Designing a nanobody against the flagellar protein FliL

The target, FliL, has the sequence: MSETTLPKNTKRRAKWVWILLILIAAGAGGGFYGWKYYQHQESLAESKPVPPPMPVFMPLDTFTVNLISDGEDADRVLYIGLTLRLPDEATRKRMNDYLPEMRSRLLMLLSRQHAATLASEHGKTQLMTDIKAVLMPPIAPGQPKQIVSDVLFTAFILR

The starting binder, a 125-residue nanobody, has the sequence: QVQLVETGGGLVQAGGSLRLSCAASGRSISSYAIAWFRQAPGTEREFVALIAWQGRTKYADSVKGRFVISRDNDKNMAYLQMNSLKSEDTAIYYCGALLGFSLDGGPDPDDVDYWGQGTQVTVSS

Computed backbone of the complex, before any changes:
């Protein structure tokens, strides 16, 4: 004889029906909240699927800068060509309209570099990070940041 | 210090293909541009192809569309796939490692910091 927990079926059907309805409501409430929670996560995920616009490339005129000497070697010169990968055409137009400021930020960064550091892979990678960082601040308060997706070297010569 | 050794040279008929390999040792090539040069008898070394450490490439006009340069930094190797070979491609092929590069013009031999010993490629008609 299995202890299958069948409820006692007396004339208390109205109470049992009411108890079953409460359980069904609790289950429906739990299912509704679980479904709503799932839908909330789904709607957050759905905000991601739009493919980004095709990237835009912005070549810059080359830079020739004297690097900081460490006092042991002759002064070194960096000849560097850059192409920026930008997320959209609006960013490219904005950076091009304010090109003298963009170039000034880059010149200040490049003139602080040390030749020994730039000869290493780490130094080249760090320079790419620093280039993105100096170009990012808005041109003026209330203007958008300039997000640079990638920095591509078209020339990199240490002499 | 980087040491370079070329392999894969040999004799091939015109229209054929060869793949040259450049094996590096002593230091990783991940911060170097790699270039291939060639030298036929009685001529100066001539730029063939370059691949920068970010993977951008440059080819001499005489080989564009026929040759493909590639690199595998994990294996410390660079490659030159040579297709549709012509008798004019007969030369000793050298790989070189460069600390600096330019894509606007081919590198000069004087810009190469480390050279390999070369491998002979001969294209017969």
């Amino acid at each position: 004889m299995s202890e299958t927990t069948l409820p006692k079926n007396t004339k208390r059907r109205a109470k049992w029906v009411w108890i079953l309805l409460i359980l069904i409501a609790a289950g429906a409430g739990g299912g509704f909240y679980g479904w709503k929670y799932y839908q909330h996560q789904e709607s957050l995920a759905e905000s991601k699927p739009v493919p980004p616009p095709m990237p835009v490339f912005m070549p810059l005129d080359t830079f020739t800068v004297n690097l900081i000497s460490d006092g042991e070697d002759a002064d070194r010169v960096l000849y560097i060509g850059l192409t920026l990968r930008l997320p959209d055409e609006a960013t490219r137009k904005r950076m091009n309209d304010y090109l003298p400021e963009m170039r000034s930020r880059l010149l200040m960064l490049l003139s602080r570099q040390h030749a020994a550091t730039l000869a290493s892979e780490h130094g080249k990678t760090q320079l790419m990070t620093d280039i993105k960082a100096v170009l990012m601040p808005p041109i003026a308060p209330g203007q958008p940041k300039q997000i640079v997706s990638d920095v591509l070297f078209t020339a990199f010569i240490l002499r | 210090q980087v040491q370079l050794v070329e392999t894969g040279g040999g004799l091939v008929q015109a229209g054929g293909s060869l793949r040259l390999s450049c094996a590096a040792s002593g230091r990783s090539i991940s911060s170097y541009a790699i270039a291939w040069f060639r030298q036929a008898p009685g001529t100066e070394r001539e730029f063939v192809a370059l691949i920068a450490w970010q993977g951008r490439t440059k080819y001499a006009d005489s080989v564009k569309g026929r040759f493909v340069i590639s690199r595998d930094n994990d294996k410390n190797m660079a490659y030159l796939q040579m297709n549709s070979l012509k008798s004019e491609d007969t030369a000793i092929y050298y790989c070189g490692a460069l600390l600096g590069f330019s894509l606007d013009g081919g590198p000069d031999p004087d810009d190469v910091d480390y050279w390999g010993q070369g491998t002979q490629v001969t294209v017969s008609s």

Numbering runs sequentially along each chain, with no antibody scheme. The site on FliL comprises a strand from Val151 to Leu158 and a neighbouring, mostly helical stretch from Ala119 to Met128. None of these binders has been made or assayed, so all structures and effects on binding are computed. Each step mutates the incumbent, the best binder so far, and is compared with it. The first incumbent is the starting nanobody, which has no reliably predicted position on FliL.

Step 1 changes Ser30 to Lys in CDR1 and Arg56 to Leu in CDR2. The pair is predicted to stabilize the complex greatly and becomes the incumbent. The binder now docks, with Lys30 against the target's Glu121 and Leu56 against its Leu152. Opposite charges and paired hydrophobic side chains both make chemical sense, but neither mutation is tested alone.

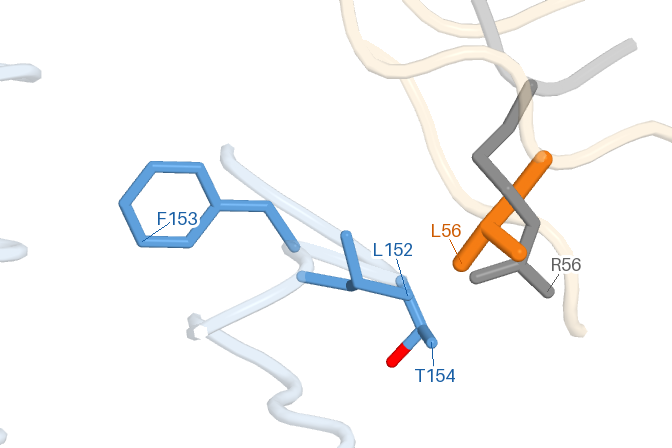
Arg56 to Leu beside target Leu152, Phe153 and Thr154, with the old side chain gray, the new one orange and the target blue. These views use one predicted model apiece and draw its polar contacts as dashes; a bond that most other predictions lack is treated as absent in the text.

Step 2 takes Ser31 to Pro and Leu56 to Met, with a large predicted destabilization, so the incumbent stays. Residue 31 still touches the target's Glu121, and Met56 reaches its Thr154 as well as Leu152. These contacts do not explain the loss, although proline may strain CDR1.

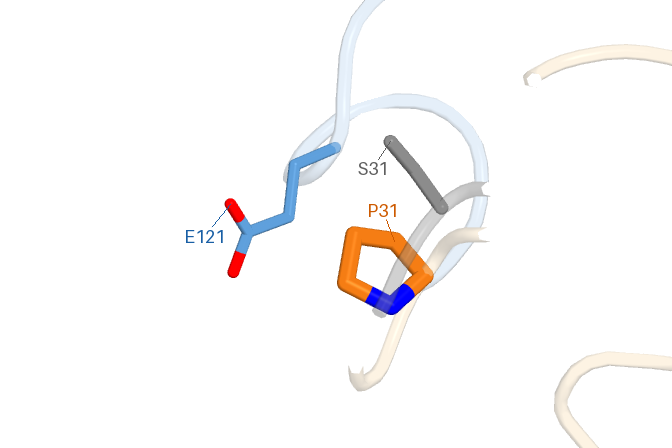
Ser31 to Pro beside target Glu121.

In step 3, Phe101 to Tyr in CDR3 leaves predicted stability about the same and is not kept. The phenylalanine lies on target Phe153, Thr154 and Ala155. Tyrosine gives up that packing for a hydrogen bond to the Phe153 backbone, perhaps an even trade. Both keep a main-chain hydrogen bond with target Phe156.

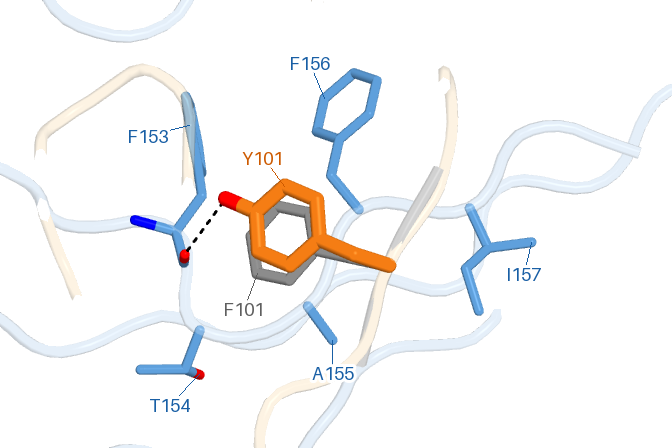
Phe101 to Tyr along target residues Phe153 to Ile157.

Step 4, Ser102 to Asn, is also predicted to be neutral and is set aside. The serine only grazes target Tyr79, Thr154, Ala155 and Ile157. Asparagine settles against Ala155, and the binder's Phe101 gains contact with target Phe156, to no evident benefit.

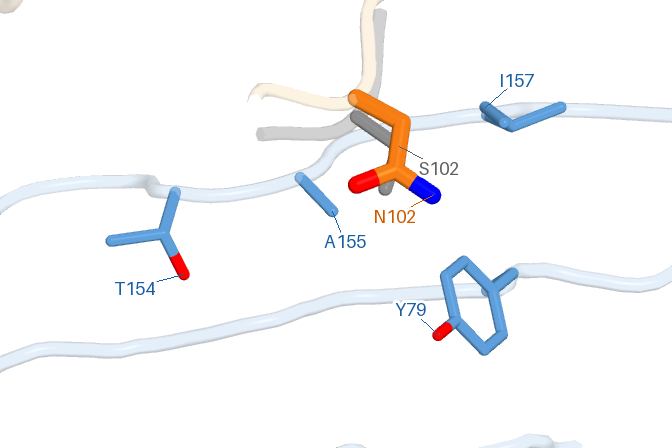
Ser102 to Asn near target Tyr79, Thr154, Ala155 and Ile157.

Step 5 combines Leu56 to Thr with Gly100 to Ala. It is predicted to destabilize the complex severely and is dropped. The binder no longer docks reliably. Threonine may cover the target's Leu152 poorly, or alanine may disturb CDR3 where glycine brushed target Phe156 and Ile157.

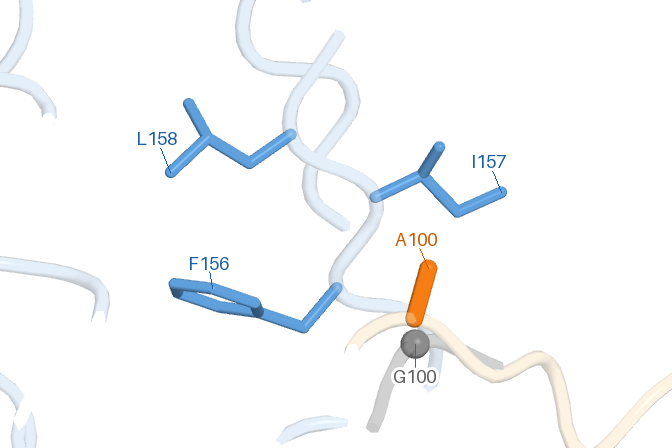
Gly100 to Ala near target Phe156, Ile157 and Leu158.

Leu56 to Tyr and Phe101 to Tyr make up step 6, and predicted stability falls sharply. With no dependable docking, the variant is discarded. Since Tyr101 alone is neutral in this incumbent, suspicion falls on Tyr56, whose ring may fit badly against the target's Leu152.

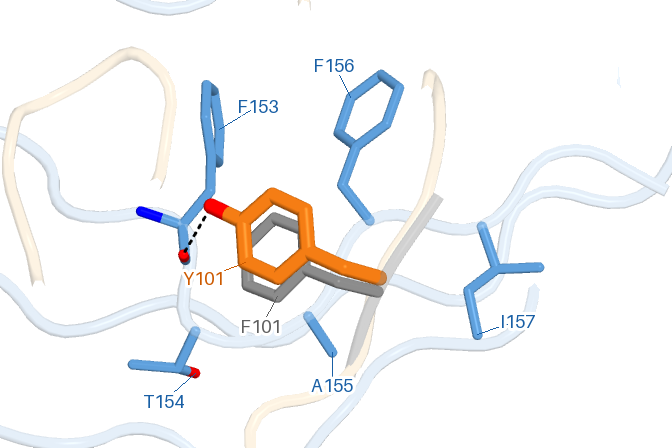
Phe101 to Tyr beside target residues Phe153 to Ile157.

Step 7 changes Ser31 to Thr and Ala52 to Leu in CDR2. A large destabilization is predicted, and the incumbent stands. Ser31 had touched the target's Glu121, while Ala52 had no lasting contact. Added bulk could crowd either spot, but the variant's placement is too uncertain to tell.

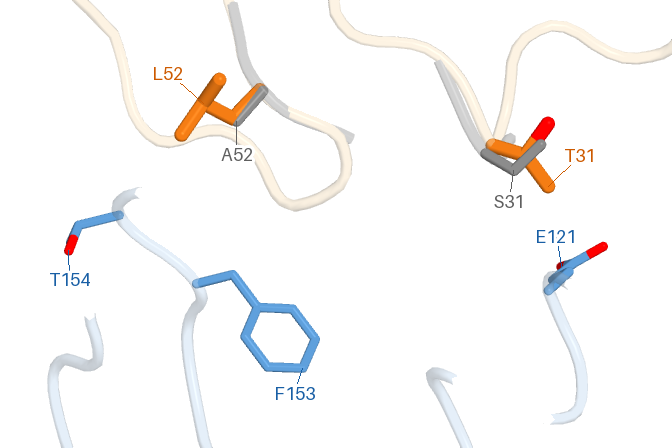
Ser31 to Thr and Ala52 to Leu, overlaid on the incumbent's pose, near target Glu121, Phe153 and Thr154.

Step 8, Lys30 to Thr, makes no appreciable difference to predicted stability, and lysine stays. Threonine keeps the contact with target Glu121 and adds a hydrogen bond to it. A positive charge therefore seems dispensable here.

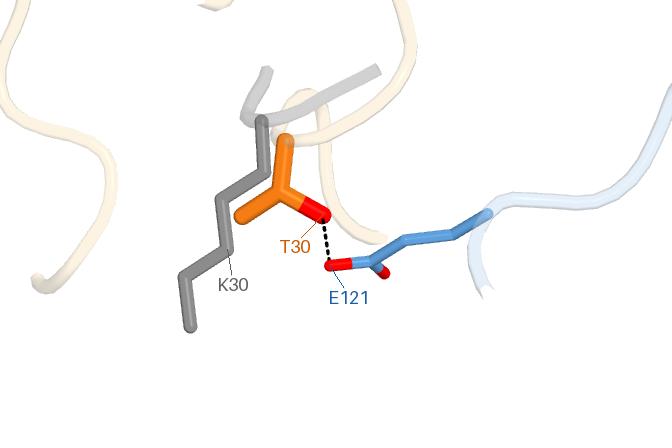
Lys30 to Thr beside target Glu121.

In step 9, Ser31 to Asp with Leu56 to Trp is predicted to destabilize the complex greatly and is rejected. No reliable docking remains. Aspartate would bring a negative charge to the target's Glu121, and tryptophan a bulky ring to its Leu152, so either could be responsible.

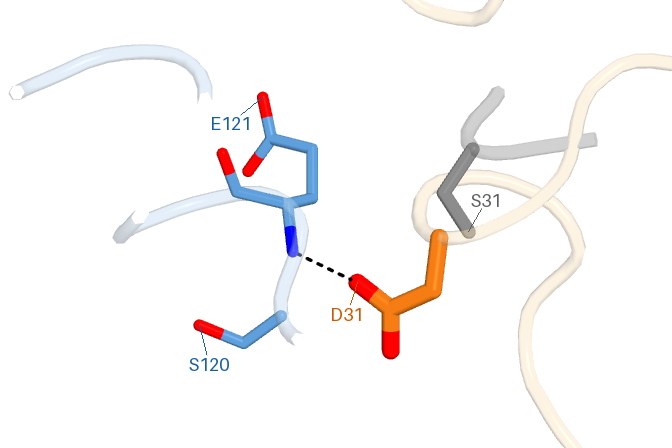
Ser31 to Asp near target Ser120 and Glu121.

Step 10 pairs Lys30 to Tyr with Ser31 to Leu. The complex is predicted to be destabilized, and neither is kept. Tyr30 leaves the target's Glu121 and only skims Thr125, while Leu31 touches both Glu121 and Lys124. The lost contact at position 30 may outweigh the gain at 31.

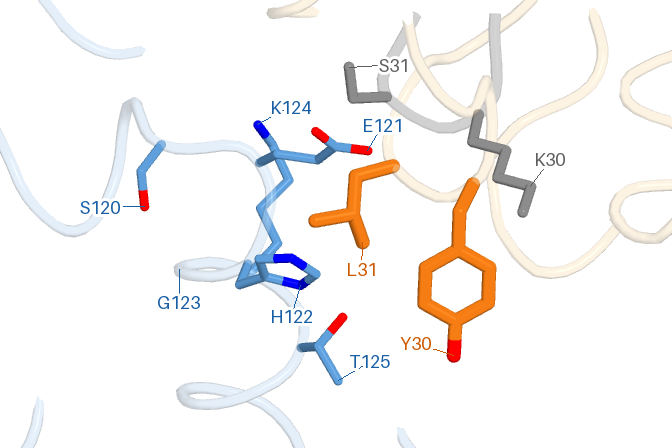
Lys30 to Tyr and Ser31 to Leu beside target residues Ser120 to Thr125.

Step 11, Gly100 to Asn, is predicted to stabilize the complex and gives a new incumbent. Where glycine hardly met the strand, asparagine rests on target Ile157 and hydrogen-bonds to the backbone of Leu158. The binder's Phe101 also gains contact with target Phe156. The amide plausibly helps by satisfying an exposed main-chain group.

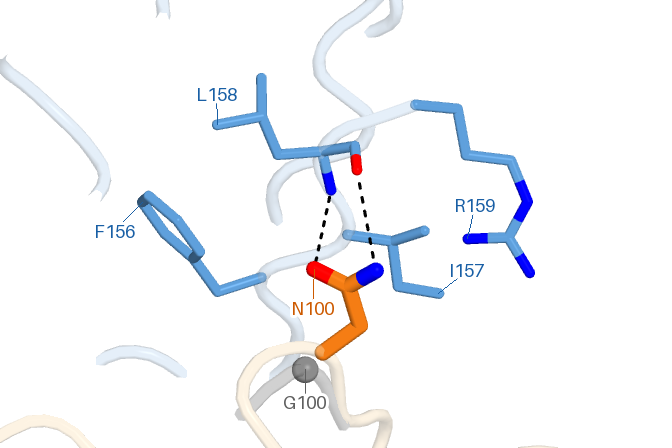
Gly100 to Asn beside target residues Phe156 to Arg159.

Step 12 makes Lys30 to Ala and Leu56 to Tyr, bringing a steep predicted loss of stability, and is abandoned. Ala30 still touches the target's Glu121. Tyr56 keeps target Leu152 but loses Thr154, which Leu56 reaches in this incumbent. The binder's Gln54 also loses its hydrogen bonds to the backbone of target Val151 and Phe153, suggesting that CDR2 is displaced.

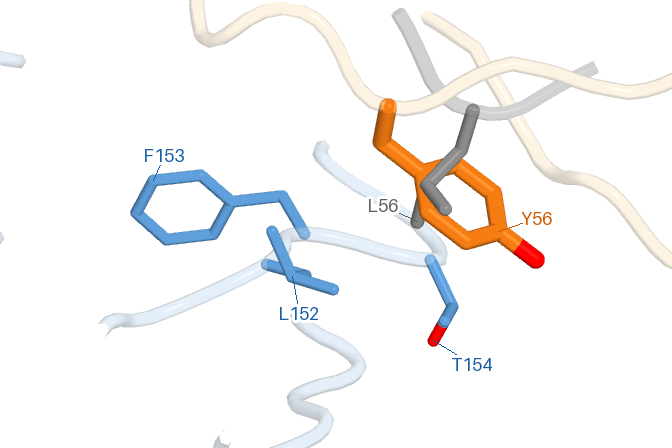
Leu56 to Tyr beside target Leu152, Phe153 and Thr154.

Gln54 to Asn and Leu99 to Glu follow in step 13. They are predicted to destabilize the complex strongly, leaving the incumbent in place. Asn54 retains target Leu152 but loses Met128 and both backbone hydrogen bonds, probably because it is one methylene shorter. Residue 99 grazes target Phe156 either way, though its new charge may also carry a cost.

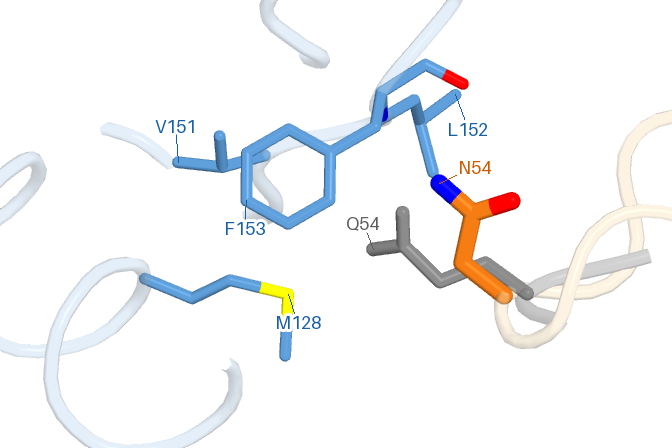
Gln54 to Asn near target Met128, Val151, Leu152 and Phe153.

Step 14 changes Ser31 to Ile and Ala52 to Asn. The prediction is a more stable complex, and both are carried forward. Alanine scarcely reached the target's Phe153, whereas Asn52 hydrogen-bonds to its backbone. Ile31 keeps target Glu121 but loses the contact serine had with Lys124, and the binder's Gln54 leaves target Met128. The new hydrogen bond is a plausible source of the gain, but it is not isolated.

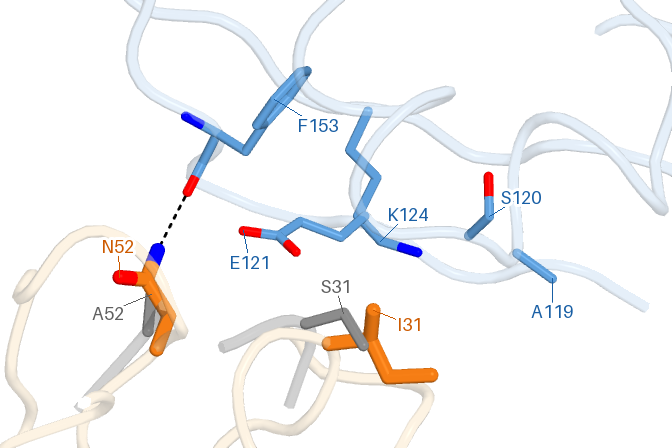
Ser31 to Ile and Ala52 to Asn near target Ala119, Ser120, Glu121, Lys124 and Phe153.

Step 15 returns Ile31 to Ser and changes Phe101 to Tyr. This pair is predicted to stabilize the complex and takes over as incumbent. Ser31 adds contact with target Ser120 and a hydrogen bond to the Ala119 backbone. Tyr101 hydrogen-bonds to the backbone of target Phe153 and, unlike in step 3, also packs against Phe153, Ala155 and Phe156, giving up only Thr154. Its value may depend on its neighbours, or the gain may come from the serine.

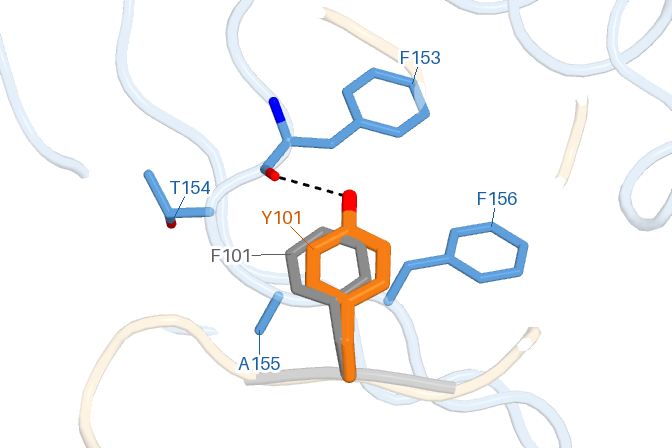
Phe101 to Tyr along target residues Phe153 to Phe156.

In step 16, Tyr101 to Leu and Leu103 to Lys are predicted to destabilize the complex heavily and are not adopted. Reliable docking disappears. The mutations remove both the ring that lay along the target strand and the leucine that rested on target Thr154 and shared a main-chain hydrogen bond with it.

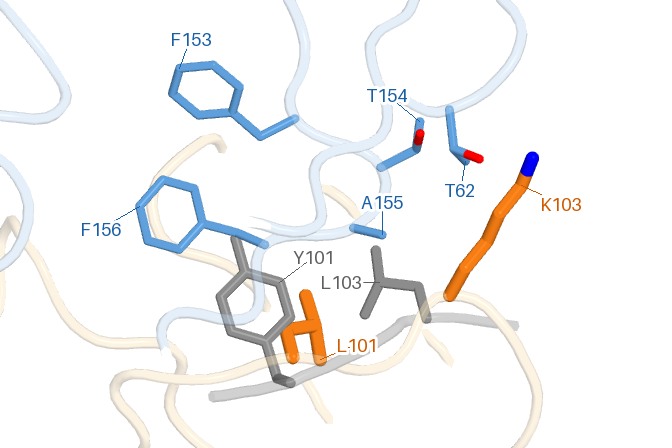
Tyr101 to Leu and Leu103 to Lys near target Thr62 and Phe153 to Phe156.

Step 17 takes Leu56 to Lys and Leu99 to Ser. Predicted stability declines, so both leucines remain. Lys56 makes only glancing contact with the target's Leu152. Leu99 sits on target Ala119 in this incumbent, and serine loses that contact, merely brushing Phe156. Reduced hydrophobic packing at either place could account for the result.

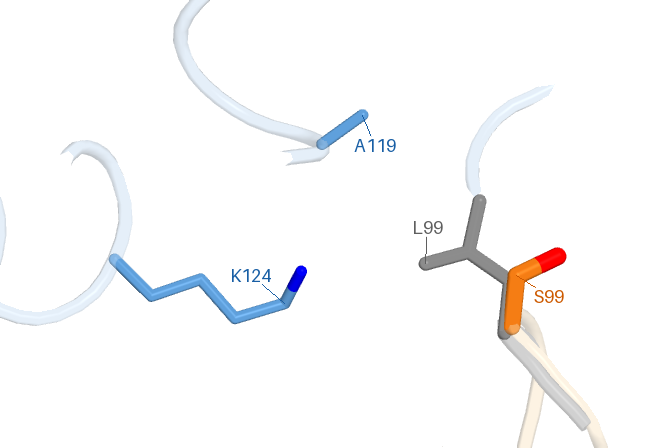
Leu99 to Ser near target Ala119 and Lys124.

Step 18 is Tyr101 to Leu alone, which is predicted to destabilize the complex greatly and is dropped. Again the binder finds no dependable position, so this mutation suffices to explain step 16, and the effect of Lys103 remains unknown. Phenylalanine supports docking without a hydroxyl, so the missing aromatic ring is the likely cause.

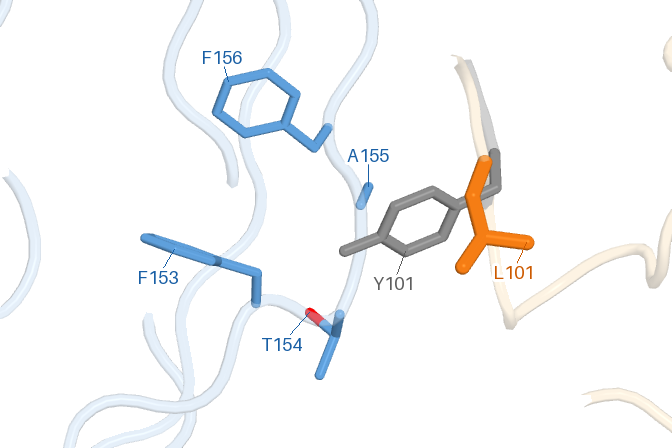
Tyr101 to Leu beside target residues Phe153 to Phe156.

The best design overall is the incumbent from step 15, with a confidently modelled interface and a predicted complex far more stable than the starting one. It carries Ser30 to Lys, Ala52 to Asn, Arg56 to Leu, Gly100 to Asn and Phe101 to Tyr.

Its sequence is: QVQLVETGGGLVQAGGSLRLSCAASGRSIKSYAIAWFRQAPGTEREFVALINWQGLTKYADSVKGRFVISRDNDKNMAYLQMNSLKSEDTAIYYCGALLNYSLDGGPDPDDVDYWGQGTQVTVSS

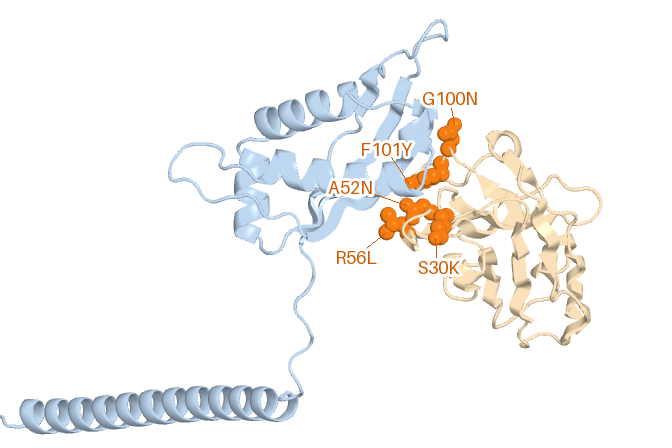
The final complex, with FliL pale blue, the binder pale orange and side chains that differ from the start as orange spheres.

The predictions favor a binder that hydrogen-bonds to the exposed backbone of the FliL strand while covering its side chains. The binder's Gln54 reaches the backbone at target Val151 and Phe153, Asn52 at Phe153, and Asn100 at Leu158. Binder position 101 calls for an aromatic ring, tyrosine in the best design, and the main chain at 101 and 103 pairs with target Phe156 and Thr154. Leucine is favored at binder position 56, against target Leu152, although every replacement was tried alongside another mutation.

On the helical side, the predictions favor lysine or threonine at binder position 30 and serine at 31, both beside target Glu121. The binder's Leu99 covers target Ala119, and its Trp53, never varied, lies on target Lys124, Met128 and Phe153. The clearest thing to avoid is leucine in place of the ring at 101. On the weaker evidence of paired mutations, the predictions also disfavor large aromatics at 56, a shorter side chain at 54, proline or aspartate at 31, and polar replacements at 99.